Designing a nanobody against a DprA winged helix domain-containing protein

The target is the DprA winged helix domain-containing protein from a Thermoprotei archaeon.

Target sequence, possibly a single domain: MIDPLKLLNTLHSLSAVDEARAVSLNQLSRILGVDPRELEEPLHILHAMEYVIIKGTRVYLSELGILKISSTFC

Starting nanobody, numbered sequentially along the chain: QVQLVESGGGLVQAGGSLRLSCAASGFTFSNHNMRWYRQAPGKEREWVAAIIRNNGGTYYADSVKGRFTISRDNAKNTVYLQMNSLKPEDTAVYYCNVSEFRGLSFDPEYWGQGTQVTVSA

Predicted structure:
């Protein structure tokens, strides 16, 4: 299982910060070098915490997710 | 059809405790993440806590960590929020939430009607 924080950071580095810049799960799996099934549990965690918004198979950071990354880097 | 019914709210003095319940039906409860939110008058709805399916853990907003505990009983299709050391700023309508989840696709979200929690000084 990919660390949920690593996934959150990856979305931030891809500038996936709104619906127009949402990335697909296939793109995430290729970038992270993992099977898409390994993204399932970390995405459940991030979605449950409201750090990401998921529409279909595309995902982007919520405002809370962006704030979480900012506080983590400090 | 999905239904979420919150209960257990009420009036309590600061420092007190309440236990909220959310009875769920219309979906496979054990395979879904459940969340609690709250909304104080004049404020935006705020995420409070989440419990992940399949014993995947519990997560809390910083404002409630150490005071609130989320749990679930899959046999009763019920999620709970144990609220301890309550403060006046915890006063809000508390909502239970679930998203329908199929693999890596989420749609739609479902909300209960809420239960009022009032914490007096």
């Amino acid at each position: 299982m990919i660390d949920p924080l690593k996934l959150l950071n990856t979305l931030h580095s891809l500038s996936a910060v709104d619906e127009a810049r949402a990335v697909s799960l296939n793109q995430l799996s290729r970038i992270l070098g993992v099977d898409p099934r390994e993204l399932e549990e970390p995405l459940h965690i991030l979605h449950a915490m409201e750090y990401v918004i998921i529409k279909g198979t595309r995902v982007y950071l919520s405002e809370l997710g962006i704030l979480k990354i900012s506080s983590t880097f400090c | 059809q999905v239904q979420l019914v919150e209960s257990g709210g009420g009036l309590v003095q600061a420092g007190g405790s309440l236990r909220l319940s959310c009875a769920a039906s219309g979906f496979t409860f054990s395979n879904h993440n459940m969340r609690w939110y709250r909304q104080a008058p004049g404020k935006e709805r705020e995420w409070v806590a989440a419990i992940i399916r399949n014993n995947g853990g519990t997560y809390y907003a910083d404002s409630v960590k150490g005071r609130f505990t989320i749990s679930r009983d899959n046999a009763k299709n019920t999620v709970y929020l144990q609220m301890n050391s309550l403060k006046p700023e915890d006063t809000a309508v508390y909502y239970c939430n679930v998203s329908e989840f199929r693999g890596l696709s989420f749609d739609p979200e479902y909300w209960g009607q809420g239960t009022q929690v009032t914490v007096s000084a």

All structures and outcomes described here are computed predictions, plausible but unverified by experiment.

1. Does Ala50→Pro + Gly103→His + Phe106→Met make the starting nanobody a better or a worse binder? A worse one, by prediction, so the starting design remains the parent on which changes are made. In the parent, Ala50 in CDR2 rests against target Ala48, while in CDR3 Gly103 grazes target Glu40 and Phe106 lies against target His44, His47 and Ile54. The variant has no reliable modelled position on the target. Proline may strain the backbone, and methionine lacks the flat ring that meets the histidines.

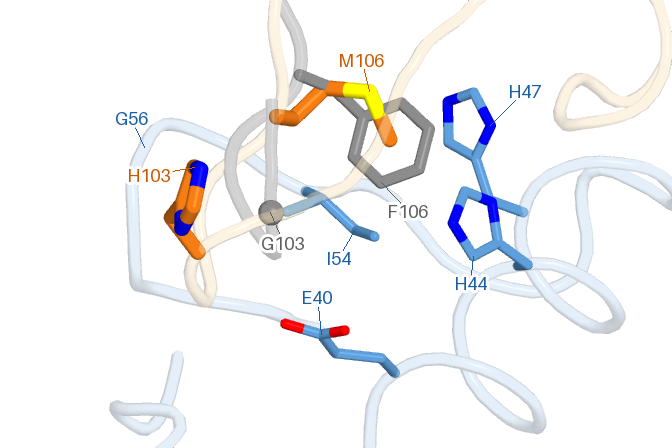
Phe106→Met and Gly103→His near target Glu40, His44, His47 and Ile54, with old side chains gray, new ones orange and target residues blue. Only one of the repeated predictions is pictured each time, with dashes for its possible hydrogen bonds; some don't hold up in repeat predictions, and the text doesn't count them.

2. Would the Arg53→His + Phe101→Asn + Phe106→His variant bind more tightly or more loosely than the parent? More loosely, the model predicts. The parent's CDR2 Arg53 forms a salt bridge with target Glu40 and a hydrogen bond to target His44, which both CDR3 phenylalanines also touch. The variant cannot be placed with confidence, plausibly because it gives up a long, positive side chain and makes two hydrophobic positions more polar.

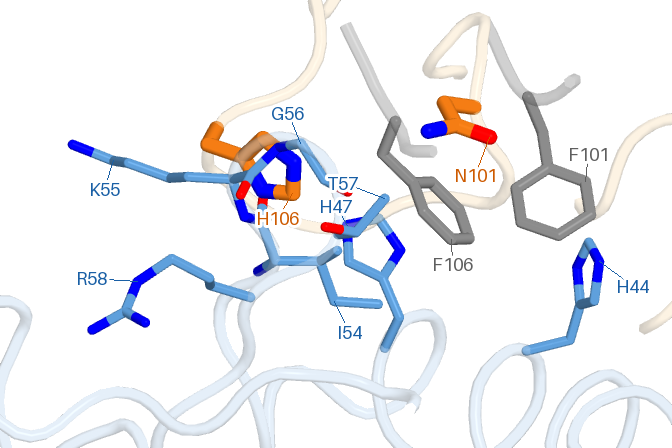
Phe106→His and Phe101→Asn overlaid on the parent's pose, near target His44, His47 and Ile54.

3. Would you expect Arg35→Phe + Ser99→Ala + Phe101→Trp to help the binder engage the target? Yes, it is predicted to help, and this variant becomes the parent. In CDR1, Phe35 gives up arginine's hydrogen bond to the backbone of target His47 but still meets target Ala48, whose methyl group suits a nonpolar neighbour. In CDR3, Ala99 loses a faint contact with target His47, while the larger Trp101 keeps target Glu40 and His44 and adds Glu41. The binder also shifts: its Asn33 moves its hydrogen bond from target His44 to Glu41 and touches target Ile45, its Tyr37 leaves target Glu50 for the backbone of Ala48, and its Arg53 now pairs with target Glu41. Better aromatic packing may explain the gain, though no single change can be credited.

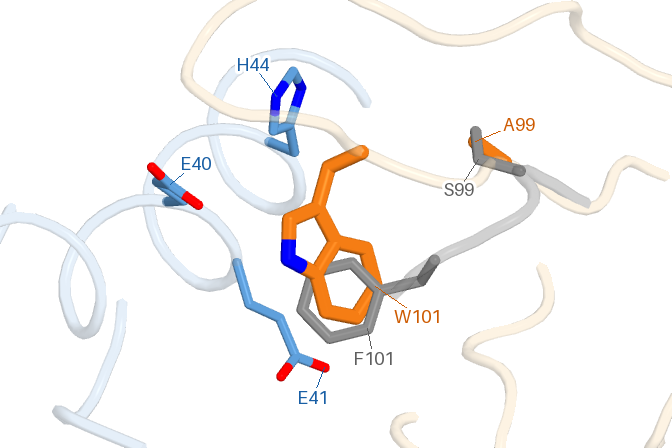
Phe101→Trp and Ser99→Ala near target Glu40, Glu41 and His44, with the old binder overlaid on the new pose.

4. Does Asn33→Phe + Arg53→Ile + Gly103→Asp weaken binding? Yes, predicted binding is far weaker, and no dependable complex emerges. The parent holds target Glu41 through both Asn33 and Arg53, and neither hydrophobic replacement can supply a hydrogen bond or salt bridge. Asp103 also puts a negative charge where glycine skims target Glu40, which may cause repulsion.

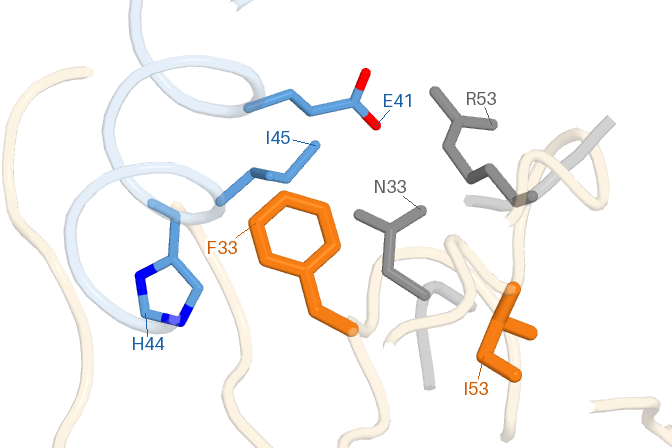
Asn33→Phe and Arg53→Ile beside target Glu41, His44 and Ile45.

5. Is the binder better or worse with Phe35→Arg + Ile52→Glu + Phe106→Leu? Far worse, according to the prediction. The parent's Phe35, Ile52 in CDR2 and Phe106 rest on target Ala48, Ile45 and His44, respectively. The variant's placement is uncertain, so the cause can only be inferred: returning a charged arginine to the nonpolar surface around target Ala48 may be costly.

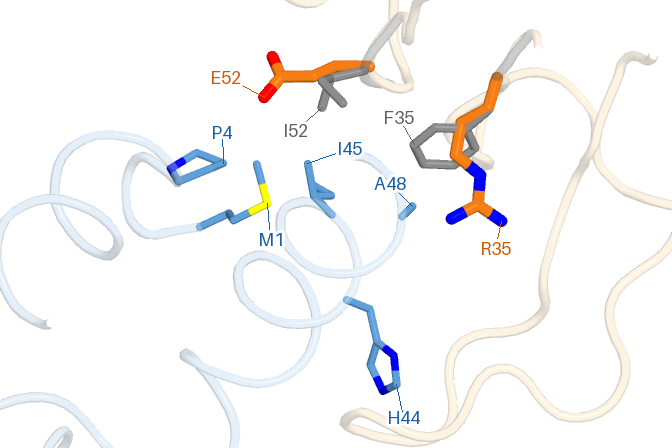
Phe35→Arg and Ile52→Glu overlaid on the parent's pose, near target Met1, Ile45 and Ala48.

6. Does the Arg53→Gln + Gly103→His variant hold the target more tightly or more loosely than the parent? Much more loosely in the model, which finds no convincing arrangement for it. Glutamine can form hydrogen bonds but lacks the charge behind Arg53's salt bridge to target Glu41. Histidine, meanwhile, adds bulk where Gly103 passes close to target Glu40. Either change could be responsible.

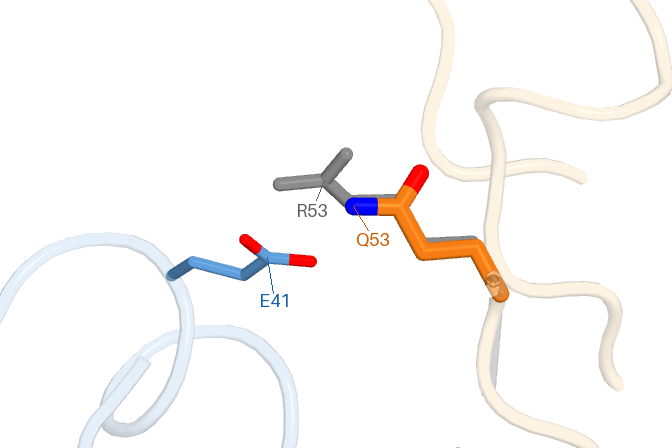
Arg53→Gln overlaid on the parent's pose, beside target Glu41.

7. Should Tyr59→Ser + Leu104→Arg + Phe106→Met help engagement? No, it is expected to hinder it greatly. In the parent, CDR2 Tyr59 covers target Leu5 and Met49, CDR3 Leu104 nestles among target Leu25, Leu43, Ile54 and Thr57, and Phe106 touches target His44. No trustworthy pose remains, possibly because serine is too small to cover one hydrophobic patch and arginine brings a charge into the other.

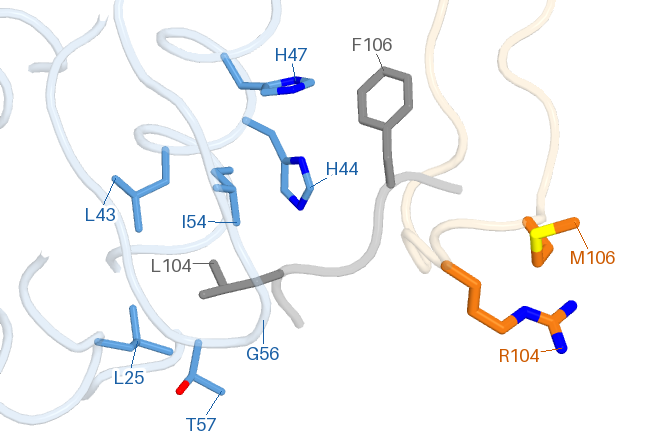
Leu104→Arg and Phe106→Met overlaid on the parent's pose, near target Leu25, Leu43, His44 and Ile54.

8. Does Asn54→Gly + Phe106→Leu make this a weaker binder? No, a stronger one by prediction, and both changes are carried forward. Binder position 54, in CDR2, has no lasting target contact before or after. Leu106 leans on target His44 as phenylalanine does, suggesting that a ring is unnecessary there, and binder Tyr59 gains a contact with target Pro4. Glycine may let CDR2 settle more comfortably, but the contacts explain little of the gain.

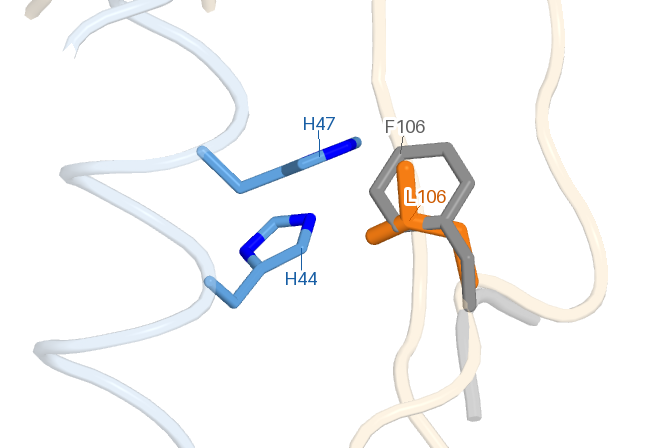
Phe106→Leu beside target His44 and His47.

9. Would Phe35→Arg + Ile52→Thr + Trp101→Phe give a better or a worse binder? A far worse one is predicted, with no well-defined complex. The parent's Phe35 lies against target His44 and Ala48, its Ile52 against target Ile45, and its Trp101 against target Glu41 and His44. All three changes reduce the nonpolar surface offered to this target helix, which may account for the loss.

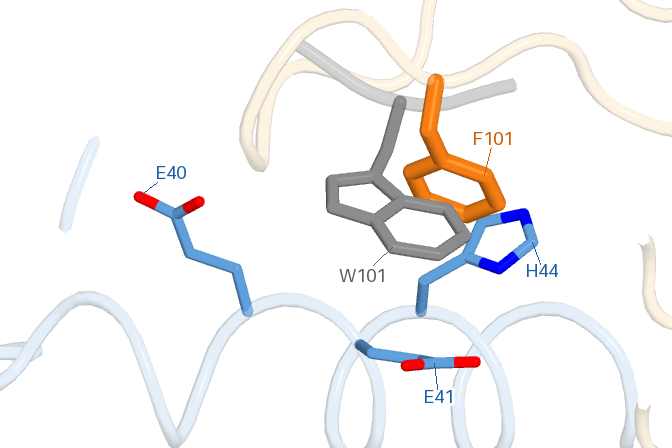
Trp101→Phe overlaid on the parent's pose, near target Glu40, Glu41 and His44.

10. Is binding tighter or looser than the parent's with Ile52→Thr + Arg53→Ser + Leu106→Glu? Far looser, as modelled, and the binder's position is unresolved. Serine cannot reproduce Arg53's salt bridge to target Glu41, and threonine offers target Ile45 less hydrophobic surface than Ile52 does. Glutamate replaces the leucine touching target His44, and its charge may be unwelcome along an already acidic helix.

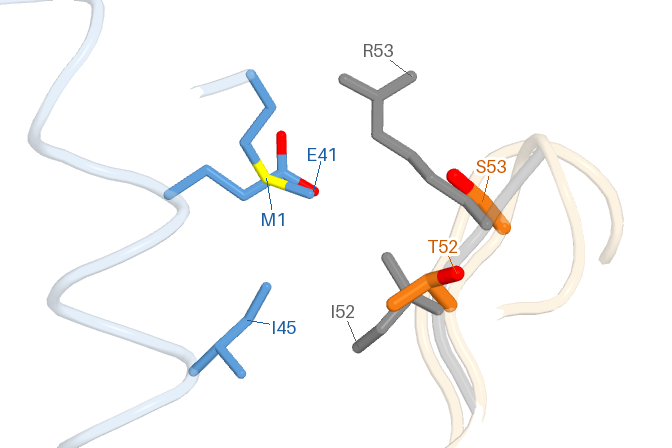
Ile52→Thr and Arg53→Ser overlaid on the parent's pose, near target Met1, Glu41 and Ile45.

11. Would you expect Asn31→Asp + Ile52→Glu + Pro108→Lys to aid engagement? Yes, the model expects it to, and this variant is the new parent. Binder position 52 trades contact with target Ile45 for contact with target Met1. Positions 31 in CDR1 and 108 in CDR3 make no persistent contact in either form. Elsewhere, binder Trp101 leaves target Glu41 and gains target His47 and Ile54, binder Arg53 now lies against its salt-bridge partner, and binder Leu106 lets go of target His44. This rearrangement may underlie the gain. Glu52 also appears in variant 5, so its effect evidently cannot be judged apart from the residues around it.

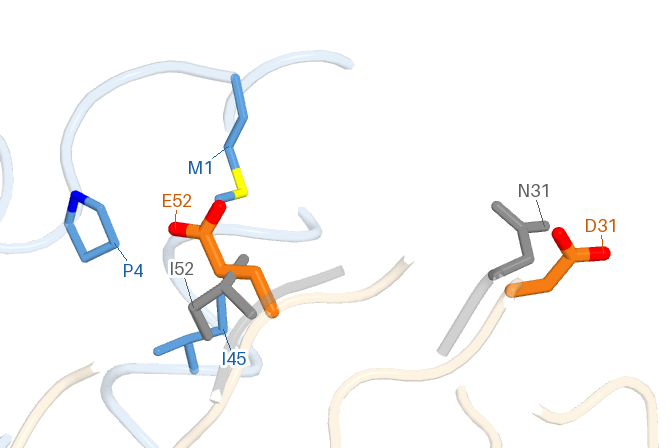
Ile52→Glu and Asn31→Asp, shown with target Met1, Pro4 and Ile45.

12. Is the binder weakened by Arg53→Tyr + Gly103→Ser? Yes, severely in the prediction, which yields no credible binding mode. The parent's Arg53 both touches target Glu41 and balances its charge, and neutral tyrosine could do only the former. The backbone of Gly103 now forms a hydrogen bond with target His44, a close approach that even serine's small side chain might disturb.

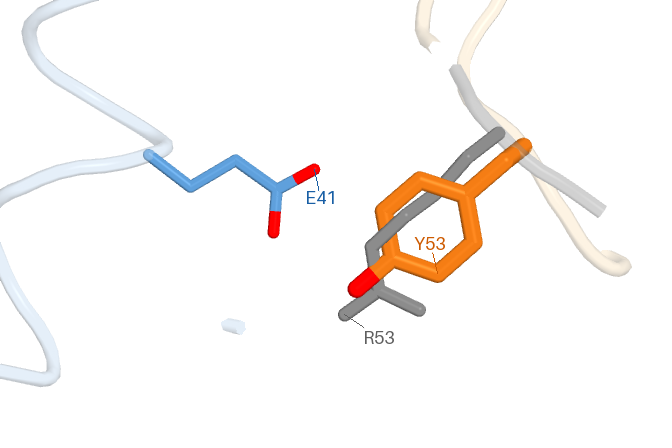
Arg53→Tyr overlaid on the parent's pose, beside target Glu41.

13. Does Phe35→Arg + Gly54→Asn + Asp107→Leu leave the binder better or worse? Much worse, as computed. The parent's Phe35 sits on target Ile45 and Ala48, whereas Arg35 forms a salt bridge with target Glu41. Binder Asn33 loses target Ile45, and the framework residues Tyr37 and Trp47 lose their hydrogen bond and packing, respectively, with target Ala48. Binder positions 54 and 107 have no stable contact either way. The new salt bridge seems a poor exchange for the contacts lost along the helix.

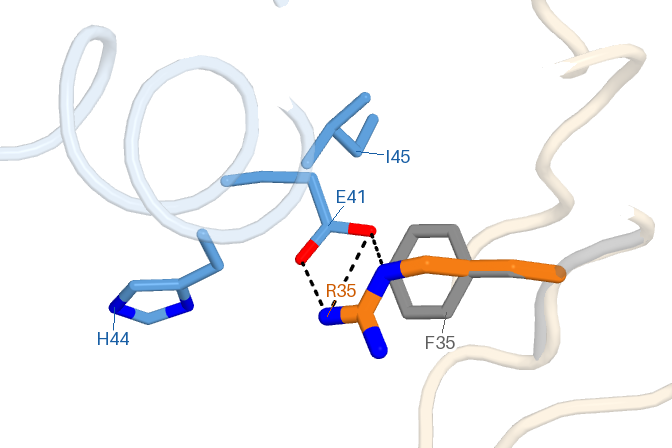
Phe35→Arg near target Glu41, His44 and Ile45, with the old binder overlaid on the new pose.

14. Will the Phe35→Trp + Leu104→Ser + Leu106→Ser variant bind more tightly or more loosely than the parent? Far more loosely, by prediction, with no secure placement. Serine is too small and polar to replace Leu104 among target Leu25, Glu40, Leu43, Ile54 and Thr57, and tryptophan may crowd the space Phe35 fills over target Ile45 and Ala48. Leu106 has no regular contact to lose.

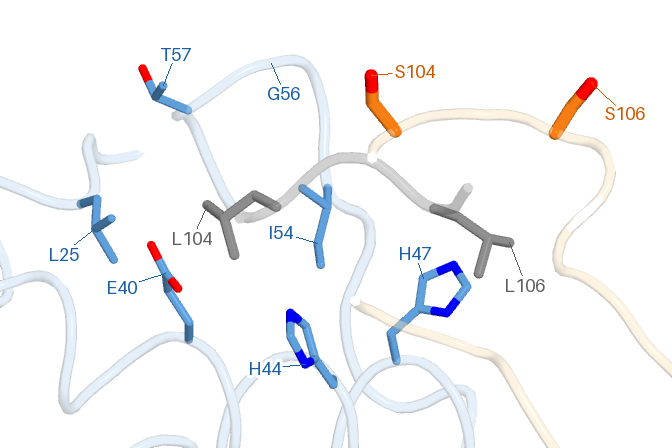
Leu104→Ser and Leu106→Ser overlaid on the parent's pose, near target Leu25, Glu40, Ile54 and Thr57.

15. Is Phe35→Arg + Trp101→Phe + Gly103→Ser likely to help the binder engage? No, it is predicted to hinder engagement badly, leaving the pose in doubt. Arginine again removes the ring over target Ile45 and Ala48. Phenylalanine may not span target His44, His47 and Ile54 as Trp101 does, and serine may upset Gly103's backbone hydrogen bond to target His44.

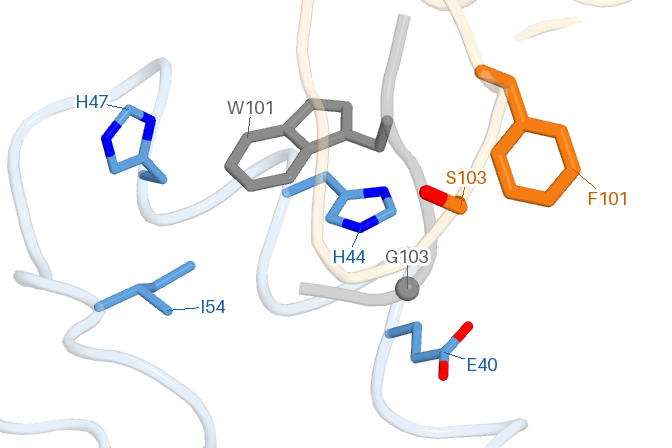
Trp101→Phe and Gly103→Ser overlaid on the parent's pose, near target Glu40, His44, His47 and Ile54.

16. Does Gly103→Tyr + Leu104→Val weaken the binder's hold? Yes, the modelled hold is much weaker, and no clear complex forms. Tyrosine adds a large ring where the parent's backbone meets target His44. Valine stays hydrophobic but is shorter than leucine and may fall short of target Leu25, Leu43 and Ile54. Shape probably matters as well as polarity in this part of CDR3.

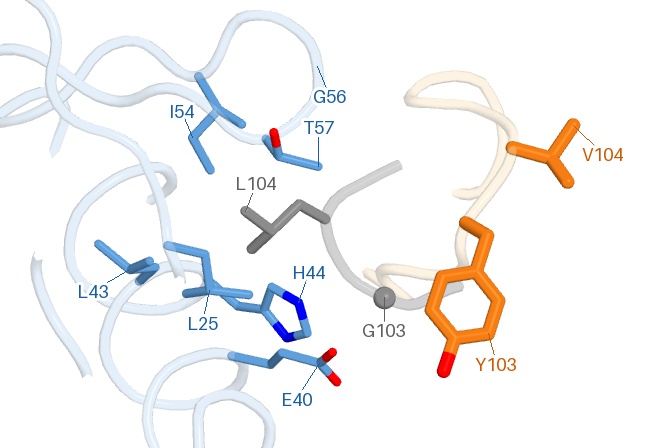
Leu104→Val and Gly103→Tyr overlaid on the parent's pose, near target Leu25, Leu43, His44 and Ile54.

17. Does Phe35→Tyr + Leu104→Gln + Leu106→Gln produce a better or a worse binder? A far worse one in the model, which cannot place it reliably. Glutamine has the reach of Leu104 but presents a polar amide to target Leu25, Leu43 and Ile54, while Tyr35 adds a hydroxyl near target Ile45 and Ala48. Burying either group without a partner could be costly. The parent's Leu106 makes no consistent contact, so its replacement is a less obvious cause.

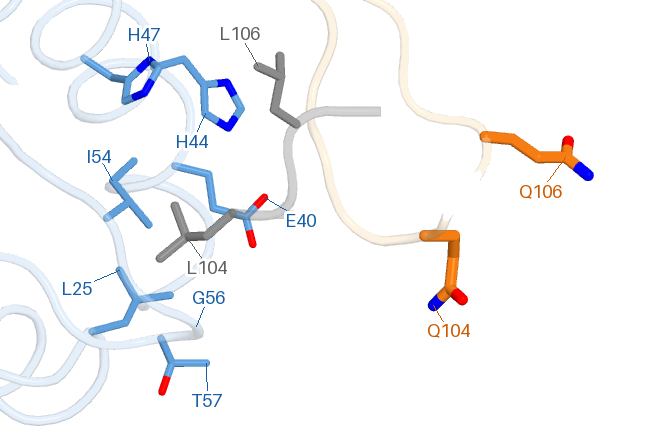
Leu104→Gln and Leu106→Gln overlaid on the parent's pose, near target Leu25, Glu40, Ile54 and Thr57.

The best design overall is variant 11, which has a confidently modelled interface and is predicted to bind far better than the start. It carries Asn31→Asp + Arg35→Phe + Ile52→Glu + Asn54→Gly + Ser99→Ala + Phe101→Trp + Phe106→Leu + Pro108→Lys.

Final sequence: QVQLVESGGGLVQAGGSLRLSCAASGFTFSDHNMFWYRQAPGKEREWVAAIERGNGGTYYADSVKGRFTISRDNAKNTVYLQMNSLKPEDTAVYYCNVAEWRGLSLDKEYWGQGTQVTVSA

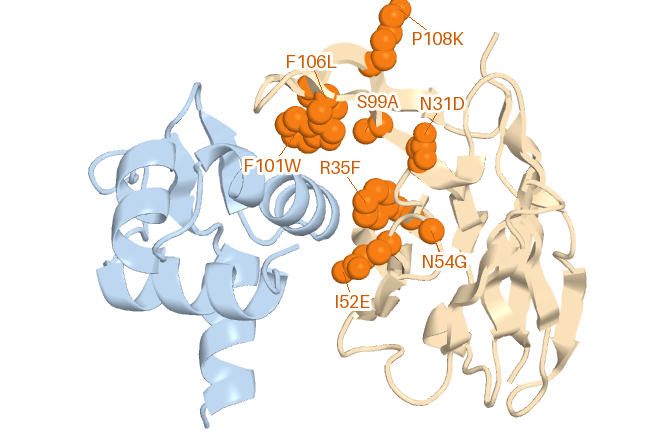
The whole final complex, with the target pale blue, the binder pale orange and side chains that differ from the start as orange spheres.

The predictions favor a binder that covers the target helix from Glu40 to Met49 with well-fitted nonpolar side chains and gives target Glu41 polar partners. On the binder, that means Phe35 over target Ile45 and Ala48, a broad Trp101 ring across target His44, His47 and Ile54, and Leu104 in the target's patch of Leu25, Leu43 and Ile54. A positive Arg53 and a hydrogen-bonding Asn33 serve target Glu41, while the small Gly103 offers its backbone to target His44.

Around this core, binder Tyr37 bonds to the backbone of target Ala48, binder Trp47 lies along target Ala48 to Tyr51, binder Tyr59 covers target Pro4 and Met49, and binder Asp62 pairs with target Lys68, although binder Lys65 brings a like charge nearby. Binder positions 52 and 106 appear more adaptable.

Because every variant combines changes, each preference is an inference. Taken together, the predictions favor keeping this core and avoiding a charged, more polar or bulkier residue at binder position 35, the loss of arginine at 53, any side chain at 103, and a shorter or polar residue at 104.